The target is a Rieske (2Fe-2S) domain-containing protein.

Target sequence: MTSQHQPDDMTKQVQVAPAGELPPGQRKLVFVDGRSIVLFNIDGALHAIDNSCPHNGASLANGRLEGSILQCPAHGLRFDLAKSCEPGSASLCLRRFQLREEEGSLMLLVESSTAP

Starting nanobody (VHH), numbered sequentially along the chain: EVQLVESGGGLVQPGRSLTLSCAASGFTVSSYVTGWYRQAPGKQRELVALIGSGSTDYADSVKGRFTISRDNAKNSIYLQMNSLRPEDTALYYCAKSRSPGTVWLGDNNLYWGQGTQVTVSS

The two are predicted to dock like this:
């Protein structure tokens, strides 16, 4: 059995921008594998979250962002993007995705579904 | 040379429906994020709907009333607008992302059509 370079089997990397081309105050929507993921830059910190609000599925891409606080447009629910969401807390949590910079590109890591 | 040509706008009464069409050339609509933006007088251009890679996205103000679709054989994008309201009055633009699979929501990295006017008025 030969050893070869292998990507992560259950993780897909998607190039979403050149490094440094996600400026503060801008948002990028990524469509991958039937889902949408919205990217924010807040004070130099990059965030990638599921675009579907955990409360009711509303699109967060058009939500009001003031500082690090994202407000869902449907019912005004507020999420602080600068703070961790602890499992088991009473607060609703945004689903987050990892971003990685590789060789001048910003890469989004998403899970691939291979099951029927 | 990317071209986007919108049609189907007009004057309609509140509560009625209208279908906008966008004929695309210079690219394959299924390969990019495409969609619709609108600009009302005195306002900034805003996202209405996007379609890409098995998923859609809608502005909250139109969700449930508007439907984006595409016809890959005709290389065209559509916006079905139901239950129209006076606040839907705007110039509607077809748009195409610069990169496959991703789109900037608030800025200029889109290719635009010329727009088609929708006026909702009694």
């Amino acid at each position: 059995m030969t050893s070869q370079h292998q990507p992560d089997d259950m993780t897909k990397q998607v190039q979403v921008a050149p490094a440094g081309e996600l400026p503060p105050g801008q948002r990028k929507l990524v469509f991958v594998d039937g889902r949408s993921i919205v990217l924010f830059n807040i004070d130099g910190a990059l965030h990638a979250i599921d675009n579907s609000c955990p409360h009711n599925g509303a699109s967060l891409a058009n939500g009001r962002l003031e500082g690090s606080i994202l407000q869902c447009p449907a019912h005004g629910l507020r999420f602080d993007l600068a703070k961790s969401c602890e499992p088991g807390s009473a607060s609703l949590c945004l689903r987050r995705f990892q971003l990685r910079e590789e060789e001048g590109s910003l890469m989004l890591l998403v899970e691939s579904s291979t099951a029927p | 040379e990317v071209q986007l040509v919108e049609s189907g706008g007009g004057l309609v009464q509140p509560g009625r429906s209208l279908t906008l069409s966008c004929a695309a050339s210079g690219f394959t609509v299924s390969s990019y994020v495409t969609g619709w933006y609108r600009q009302a007088p005195g306002k900034q251009r805003e996202l209405v709907a996007l379609i890409g890679s098995g998923s859609t996205d809608y502005a909250d103000s139109v969700k449930g009333r508007f439907t984006i679709s595409r016809d890959n054989a005709k290389n065209s994008i559509y916006l079905q607008m139901n239950s129209l309201r006076p606040e839907d009055t705007a110039l509607y633009y077809c748009a195409k992302s610069r990169s496959p699979g991703t789109v900037w929501l608030g800025d200029n990295n889109l290719y635009w059509g010329q727009g088609t006017q929708v006026t909702v008025s009694s």

Every structure and effect described here is predicted by computation, and none is measured.

## Step 1: D57N

The binder's D57, in CDR2, rests against target L29 and hydrogen bonds to target N51 and S59. The D57N variant is predicted to engage the target about as strongly as the starting design, which remains the parent, the best design so far. Asparagine keeps these contacts and also meets target F31, while binder S55 loses touch with that ring. Hydrogen bonding seems to matter more here than charge.

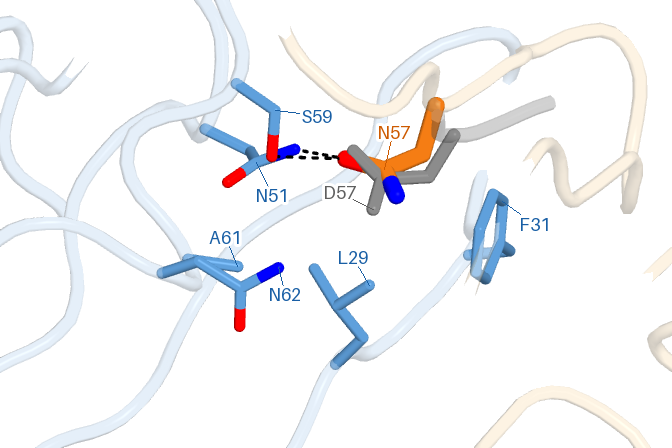
D57N near target L29, F31, N51, S59, A61 and N62, with the old side chain gray, the new one orange and target residues blue. Each close-up shows one of several predicted models, with close polar atoms joined by dashes; only those that persist from model to model count as bonds in the text.

## Step 2: V33W and A59T

In the binder, V33 of CDR1 lies against target F31, and A59 of CDR2 grazes target N62. Together, V33W and A59T push predicted binding sharply downward, and the parent stays. No reliable pose emerges. Tryptophan may crowd target F31, but the effects of the two replacements cannot be separated.

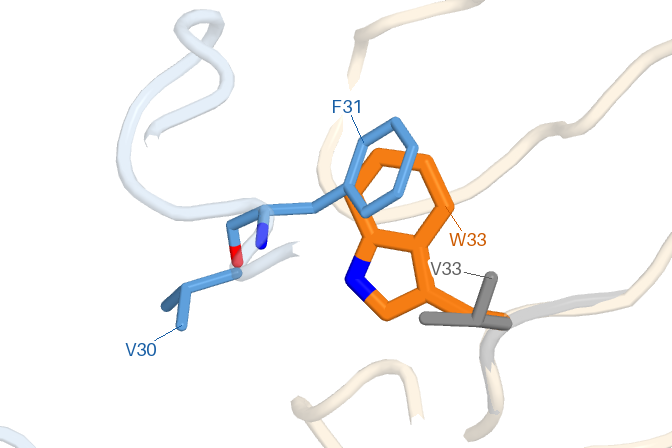
V33W laid onto the parent's pose, with target V30 and F31.

## Step 3: G101I

The binder's G101, in CDR3, forms a main-chain hydrogen bond with target F31. With G101I, the binder is expected to bind more avidly, and this variant becomes the parent. The hydrogen bond persists, and in later comparisons the isoleucine lies against target V14 and V30. It may help by covering these nonpolar side chains, or by favoring the extended backbone needed to pair with a target strand.

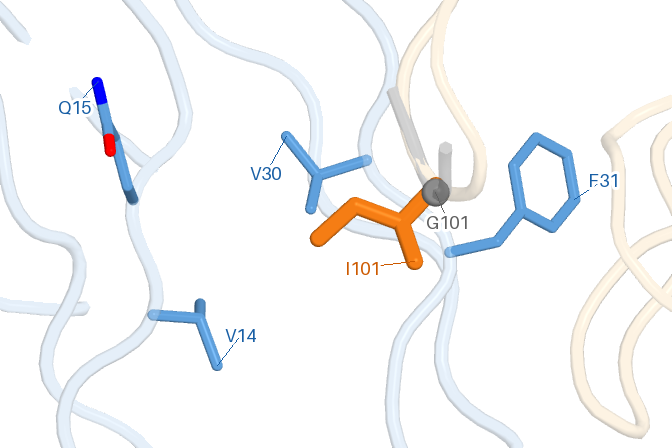
G101I with target V14, Q15, V30 and F31.

## Step 4: G106D and D107G

These replacements move an aspartate one place along CDR3, where G106 has no lasting target contact and D107 brushes target Q26. The binder bearing G106D and D107G is predicted to stick better than the parent, and both are carried forward. Now D106 brushes target Q26, G107 has no steady partner, and binder S55 parts from target F31. Such light contacts do not explain the gain, which might reflect a more comfortable loop shape.

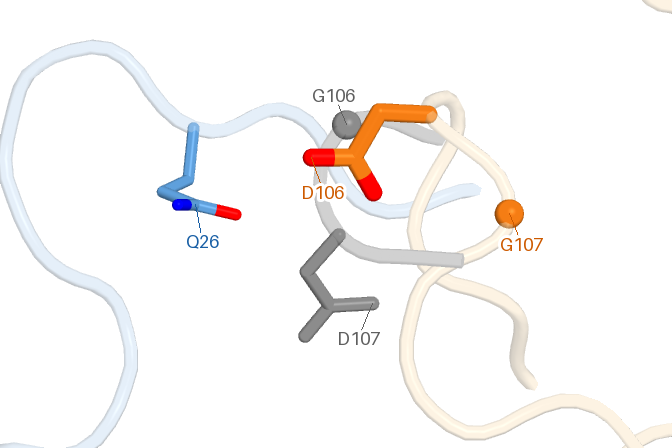
G106D and D107G with target Q26.

## Step 5: D57N and L105W

Binder D57 contacts target L29, N51 and S59, while L105 in CDR3 pairs its backbone with target R27 and leans on target R27 and A61. The variant with D57N and L105W is computed to engage far less strongly than the parent and is set aside. It cannot be placed with confidence. Since D57N alone is neutral in an earlier parent, suspicion falls on the bulk of the tryptophan.

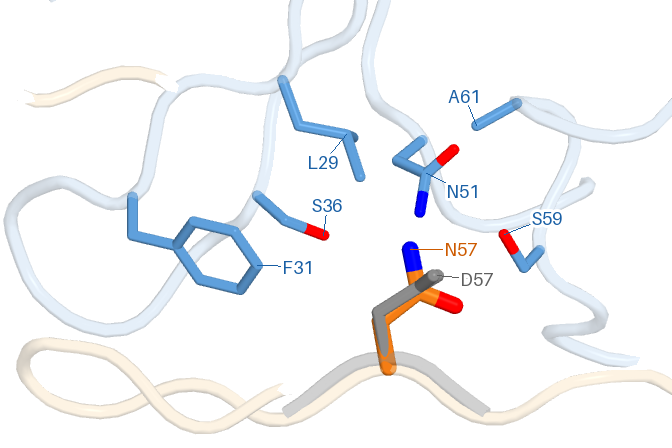
D57N laid onto the parent's pose, with target L29, F31, S36, N51, S59 and A61.

## Step 6: I101W

Binder I101 touches target V14 and V30 and bonds to the backbone of target F31. I101W pushes predicted binding downward, so isoleucine stays. Tryptophan keeps the links to target V14 and F31 and adds a hydrogen bond to the backbone of target Q15, but leaves target V30. The new bond apparently fails to repay the lost nonpolar fit.

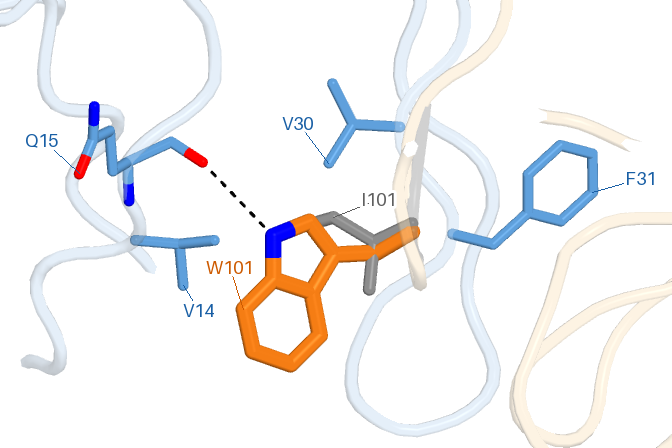
I101W with target V14, Q15, V30 and F31.

## Step 7: V33Y

Binder V33 presents a compact side chain to target F31. With V33Y, the binder is expected to bind far less avidly, and valine is retained. The model finds no dependable pose. There is probably too little room for a second aromatic ring beside target F31, a reading that also fits step 2.

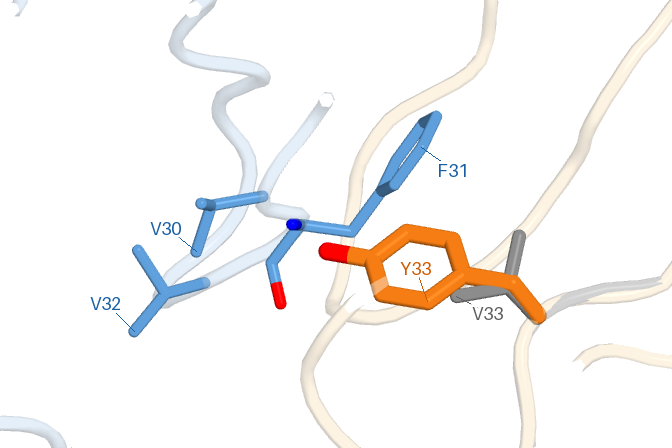
V33Y laid onto the parent's pose, with target V30, F31 and V32.

## Step 8: L105I

Binder L105 sits against target R27 and A61, with a main-chain bond to the former. The binder bearing L105I is predicted to stick about as well as the parent, which is kept. Isoleucine preserves these contacts and reaches target L29, and binder S55 regains target F31. Either aliphatic shape seems to suit this patch.

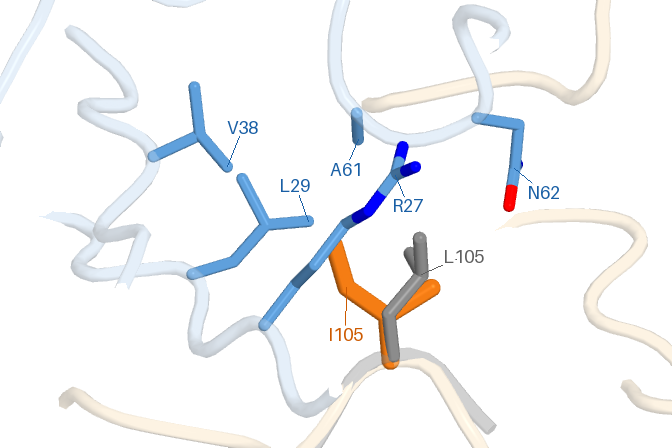
L105I with target R27, L29, V38, A61 and N62.

## Step 9: G52V and Y58Q

In CDR2, G52 has only glancing contact with target F31, as does Y58 with target S59. The variant with G52V and Y58Q is modelled as engaging much less strongly than the parent and is dropped. Its pose is uncertain. Valine may not fit the space that glycine occupies, or the tyrosine may be needed to support the loop.

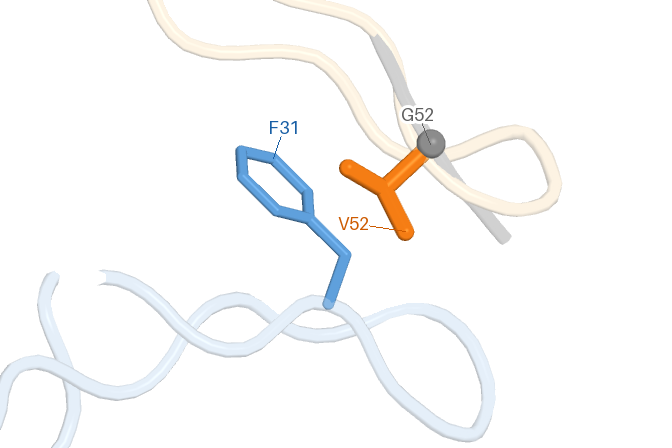
G52V laid onto the parent's pose, with target F31.

## Step 10: S53F and L105Q

Binder S53, in CDR2, makes a main-chain bond with target G34, and binder L105 contacts target R27 and A61. S53F and L105Q push computed binding steeply downward, and neither is kept.

Both backbone bonds survive. F53 meets target F31, while Q105 trades target A61 for a hydrogen bond to target N62. Nearby, binder I101 and W104 lose target V14 and L22 respectively, and binder T102 exchanges packing against target V16 for a bond to its backbone. A polar residue on a nonpolar patch could be the cause, but so could the added ring.

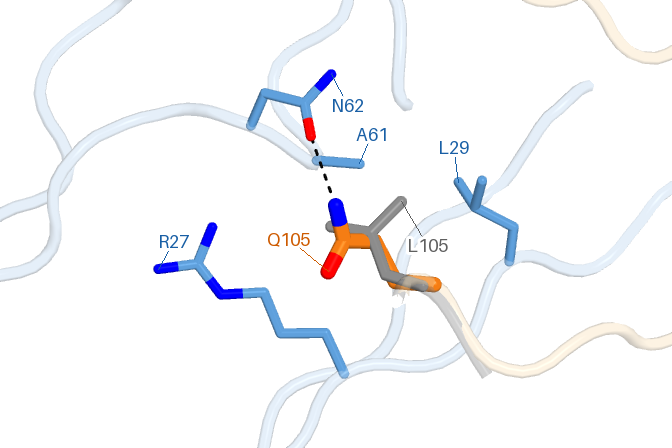
L105Q with target R27, L29, A61 and N62.

## Step 11: T102I

Binder T102, in CDR3, nestles among target V16, K28 and V30. With T102I, the binder is expected to bind far less avidly, so threonine stays. Isoleucine keeps target V16 and K28 but loses V30, and binder W104 separates from target L22 and R27. A larger side chain without the hydroxyl may disturb the seating of the loop.

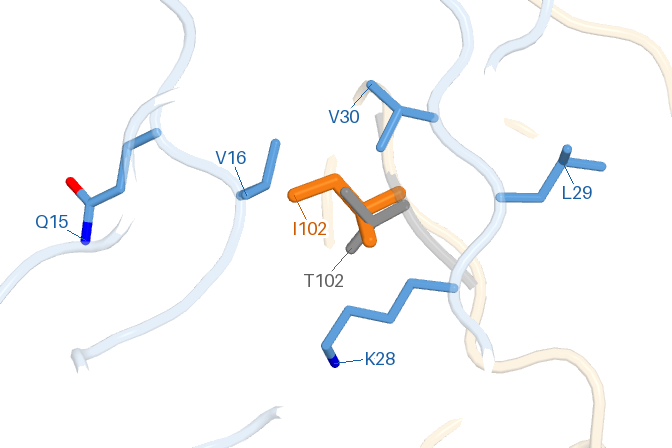
T102I with target Q15, V16, K28, L29 and V30.

## Step 12: S53T and L105N

Binder S53 and L105 bond to the backbones of target G34 and R27 respectively, and the leucine also covers target A61. The binder bearing S53T and L105N is predicted to stick far worse than the parent and is discarded. No trustworthy pose is available. As in step 10, a polar amide at binder position 105 is a plausible cause, but again position 53 changes with it.

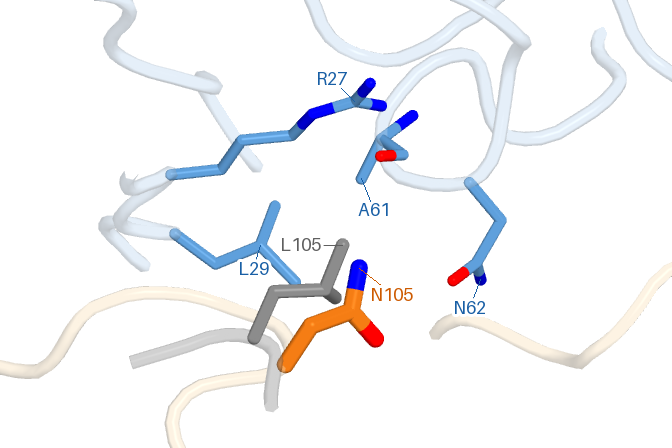
L105N laid onto the parent's pose, with target R27, L29, A61 and N62.

## Step 13: V103P

Binder V103, in CDR3, lies against target L29 and pairs with its backbone. The V103P variant is predicted to engage far less strongly than the parent, which stands. The complex has no well-defined pose. Proline lacks an amide hydrogen and restricts the main chain, so it probably breaks the strand pairing.

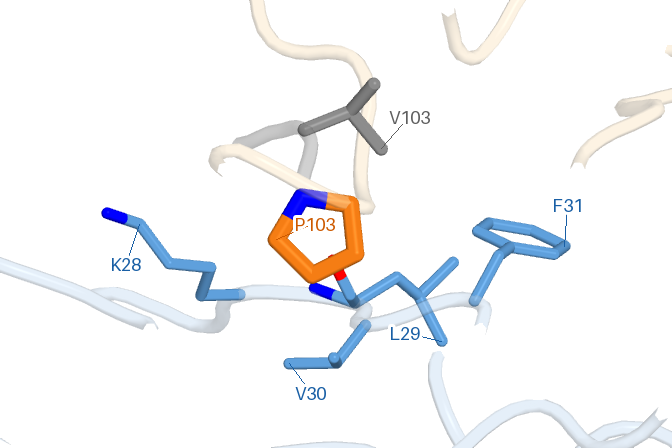
V103P laid onto the parent's pose, with target K28, L29, V30 and F31.

## Step 14: G52I

Binder G52 only skims target F31. G52I pushes modelled binding far downward, and glycine remains. No convincing pose results, as with the valine variant of step 9. This position probably needs either the small size of glycine or its backbone freedom.

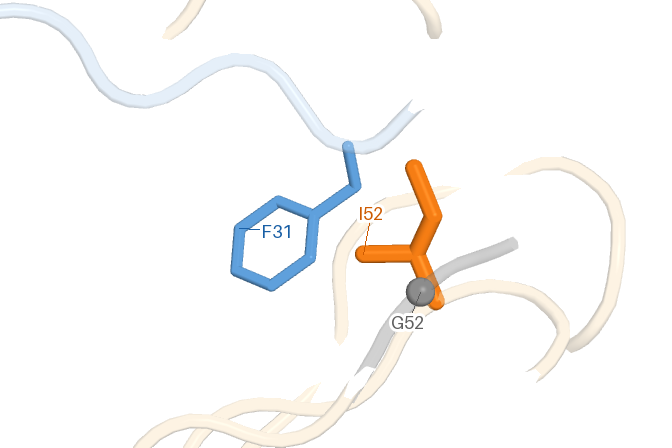
G52I laid onto the parent's pose, with target F31.

## Step 15: L50I

Binder L50, in CDR2, presses against target F31. With L50I, the binder is expected to bind less avidly, and leucine is kept. Isoleucine still touches the ring, now joined by binder S55, while binder I101 loses target V14. Branching nearer the backbone may shift the fit, though the contacts give no clear explanation.

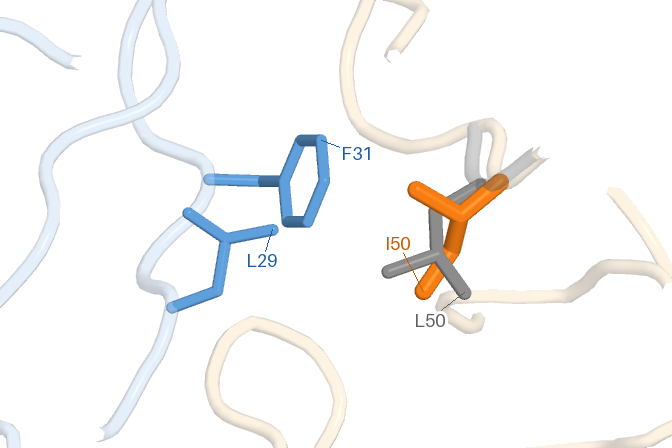
L50I with target L29 and F31.

## Step 16: W104D

Binder W104, in CDR3, spreads across target E21, L22, P23, Q26, R27 and K28. The binder bearing W104D is predicted to stick better than the parent and takes its place.

Aspartate gives up the broad contact for a salt bridge with target K28, which binder L105 now also touches. Binder T102 switches from packing against target V16 to bonding with its backbone, and binder I101 loses target V14. On this largely polar surface, a complementary charge seems to be worth more than a large ring.

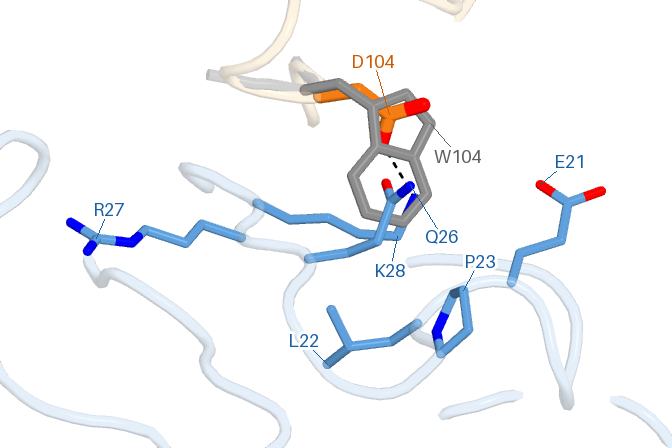
W104D with target E21, L22, P23, Q26, R27 and K28.

## Step 17: L50F and G52P

Binder L50 rests on target F31, which binder G52 scarcely reaches. The variant with L50F and G52P is computed to engage far less strongly than the parent and is not adopted. Both new residues contact the ring, but binder S55 loses target R35, and binder D57 loses target L29 and its hydrogen bond to target N51. Added bulk, a stiffer backbone or both may displace the rest of CDR2.

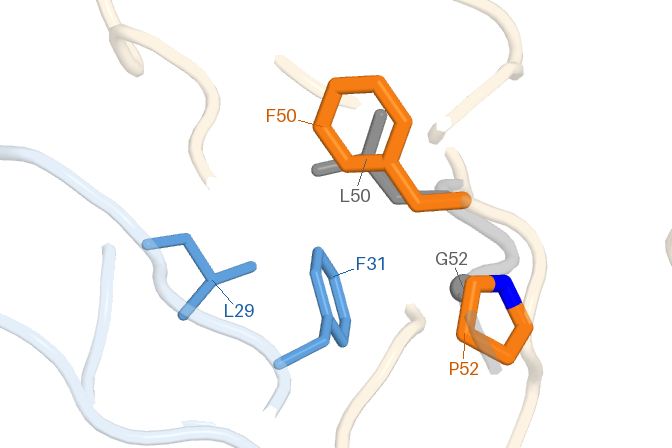
L50F and G52P with target L29 and F31.

## The resulting design

The best design carries G101I, W104D, G106D and D107G. It is predicted to bind far better than the starting design, through a confidently modelled interface in which binder D106 hydrogen bonds to target Q26.

Final sequence: EVQLVESGGGLVQPGRSLTLSCAASGFTVSSYVTGWYRQAPGKQRELVALIGSGSTDYADSVKGRFTISRDNAKNSIYLQMNSLRPEDTALYYCAKSRSPITVDLDGNNLYWGQGTQVTVSS

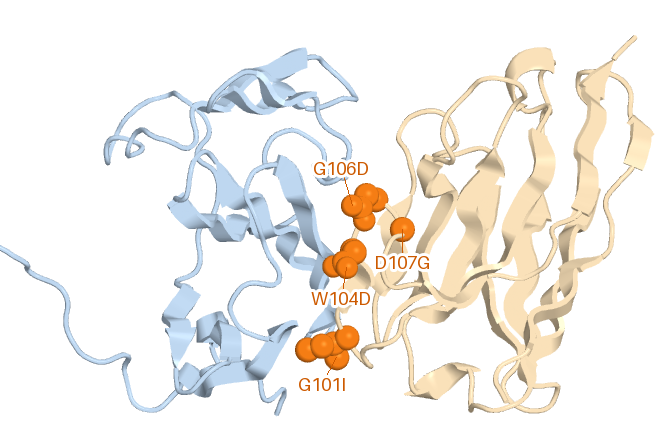
The final complex, with the target pale blue, the binder pale orange and side chains that differ from the start as orange spheres.

## What this target wants

The predictions favor a CDR3 whose backbone pairs with the target strand, joining binder positions 101, 103 and 105 to target F31, L29 and R27. Along this loop they prefer isoleucine to glycine or tryptophan at 101, threonine to isoleucine at 102, and valine to proline at 103, with leucine or isoleucine at 105. Aspartate suits binder position 104, opposite target K28, and D106 with G107 is favored as a pair near target Q26.

Around target F31, the predictions favor keeping the binder's V33, L50 and G52, with aspartate or asparagine at binder position 57 to hydrogen bond to target N51 and S59. In the binder, they argue against an aromatic ring at 33, branched side chains at 52 and proline in the paired strand. Bulky or polar residues at 105 also look unfavorable, although that evidence comes only from paired replacements.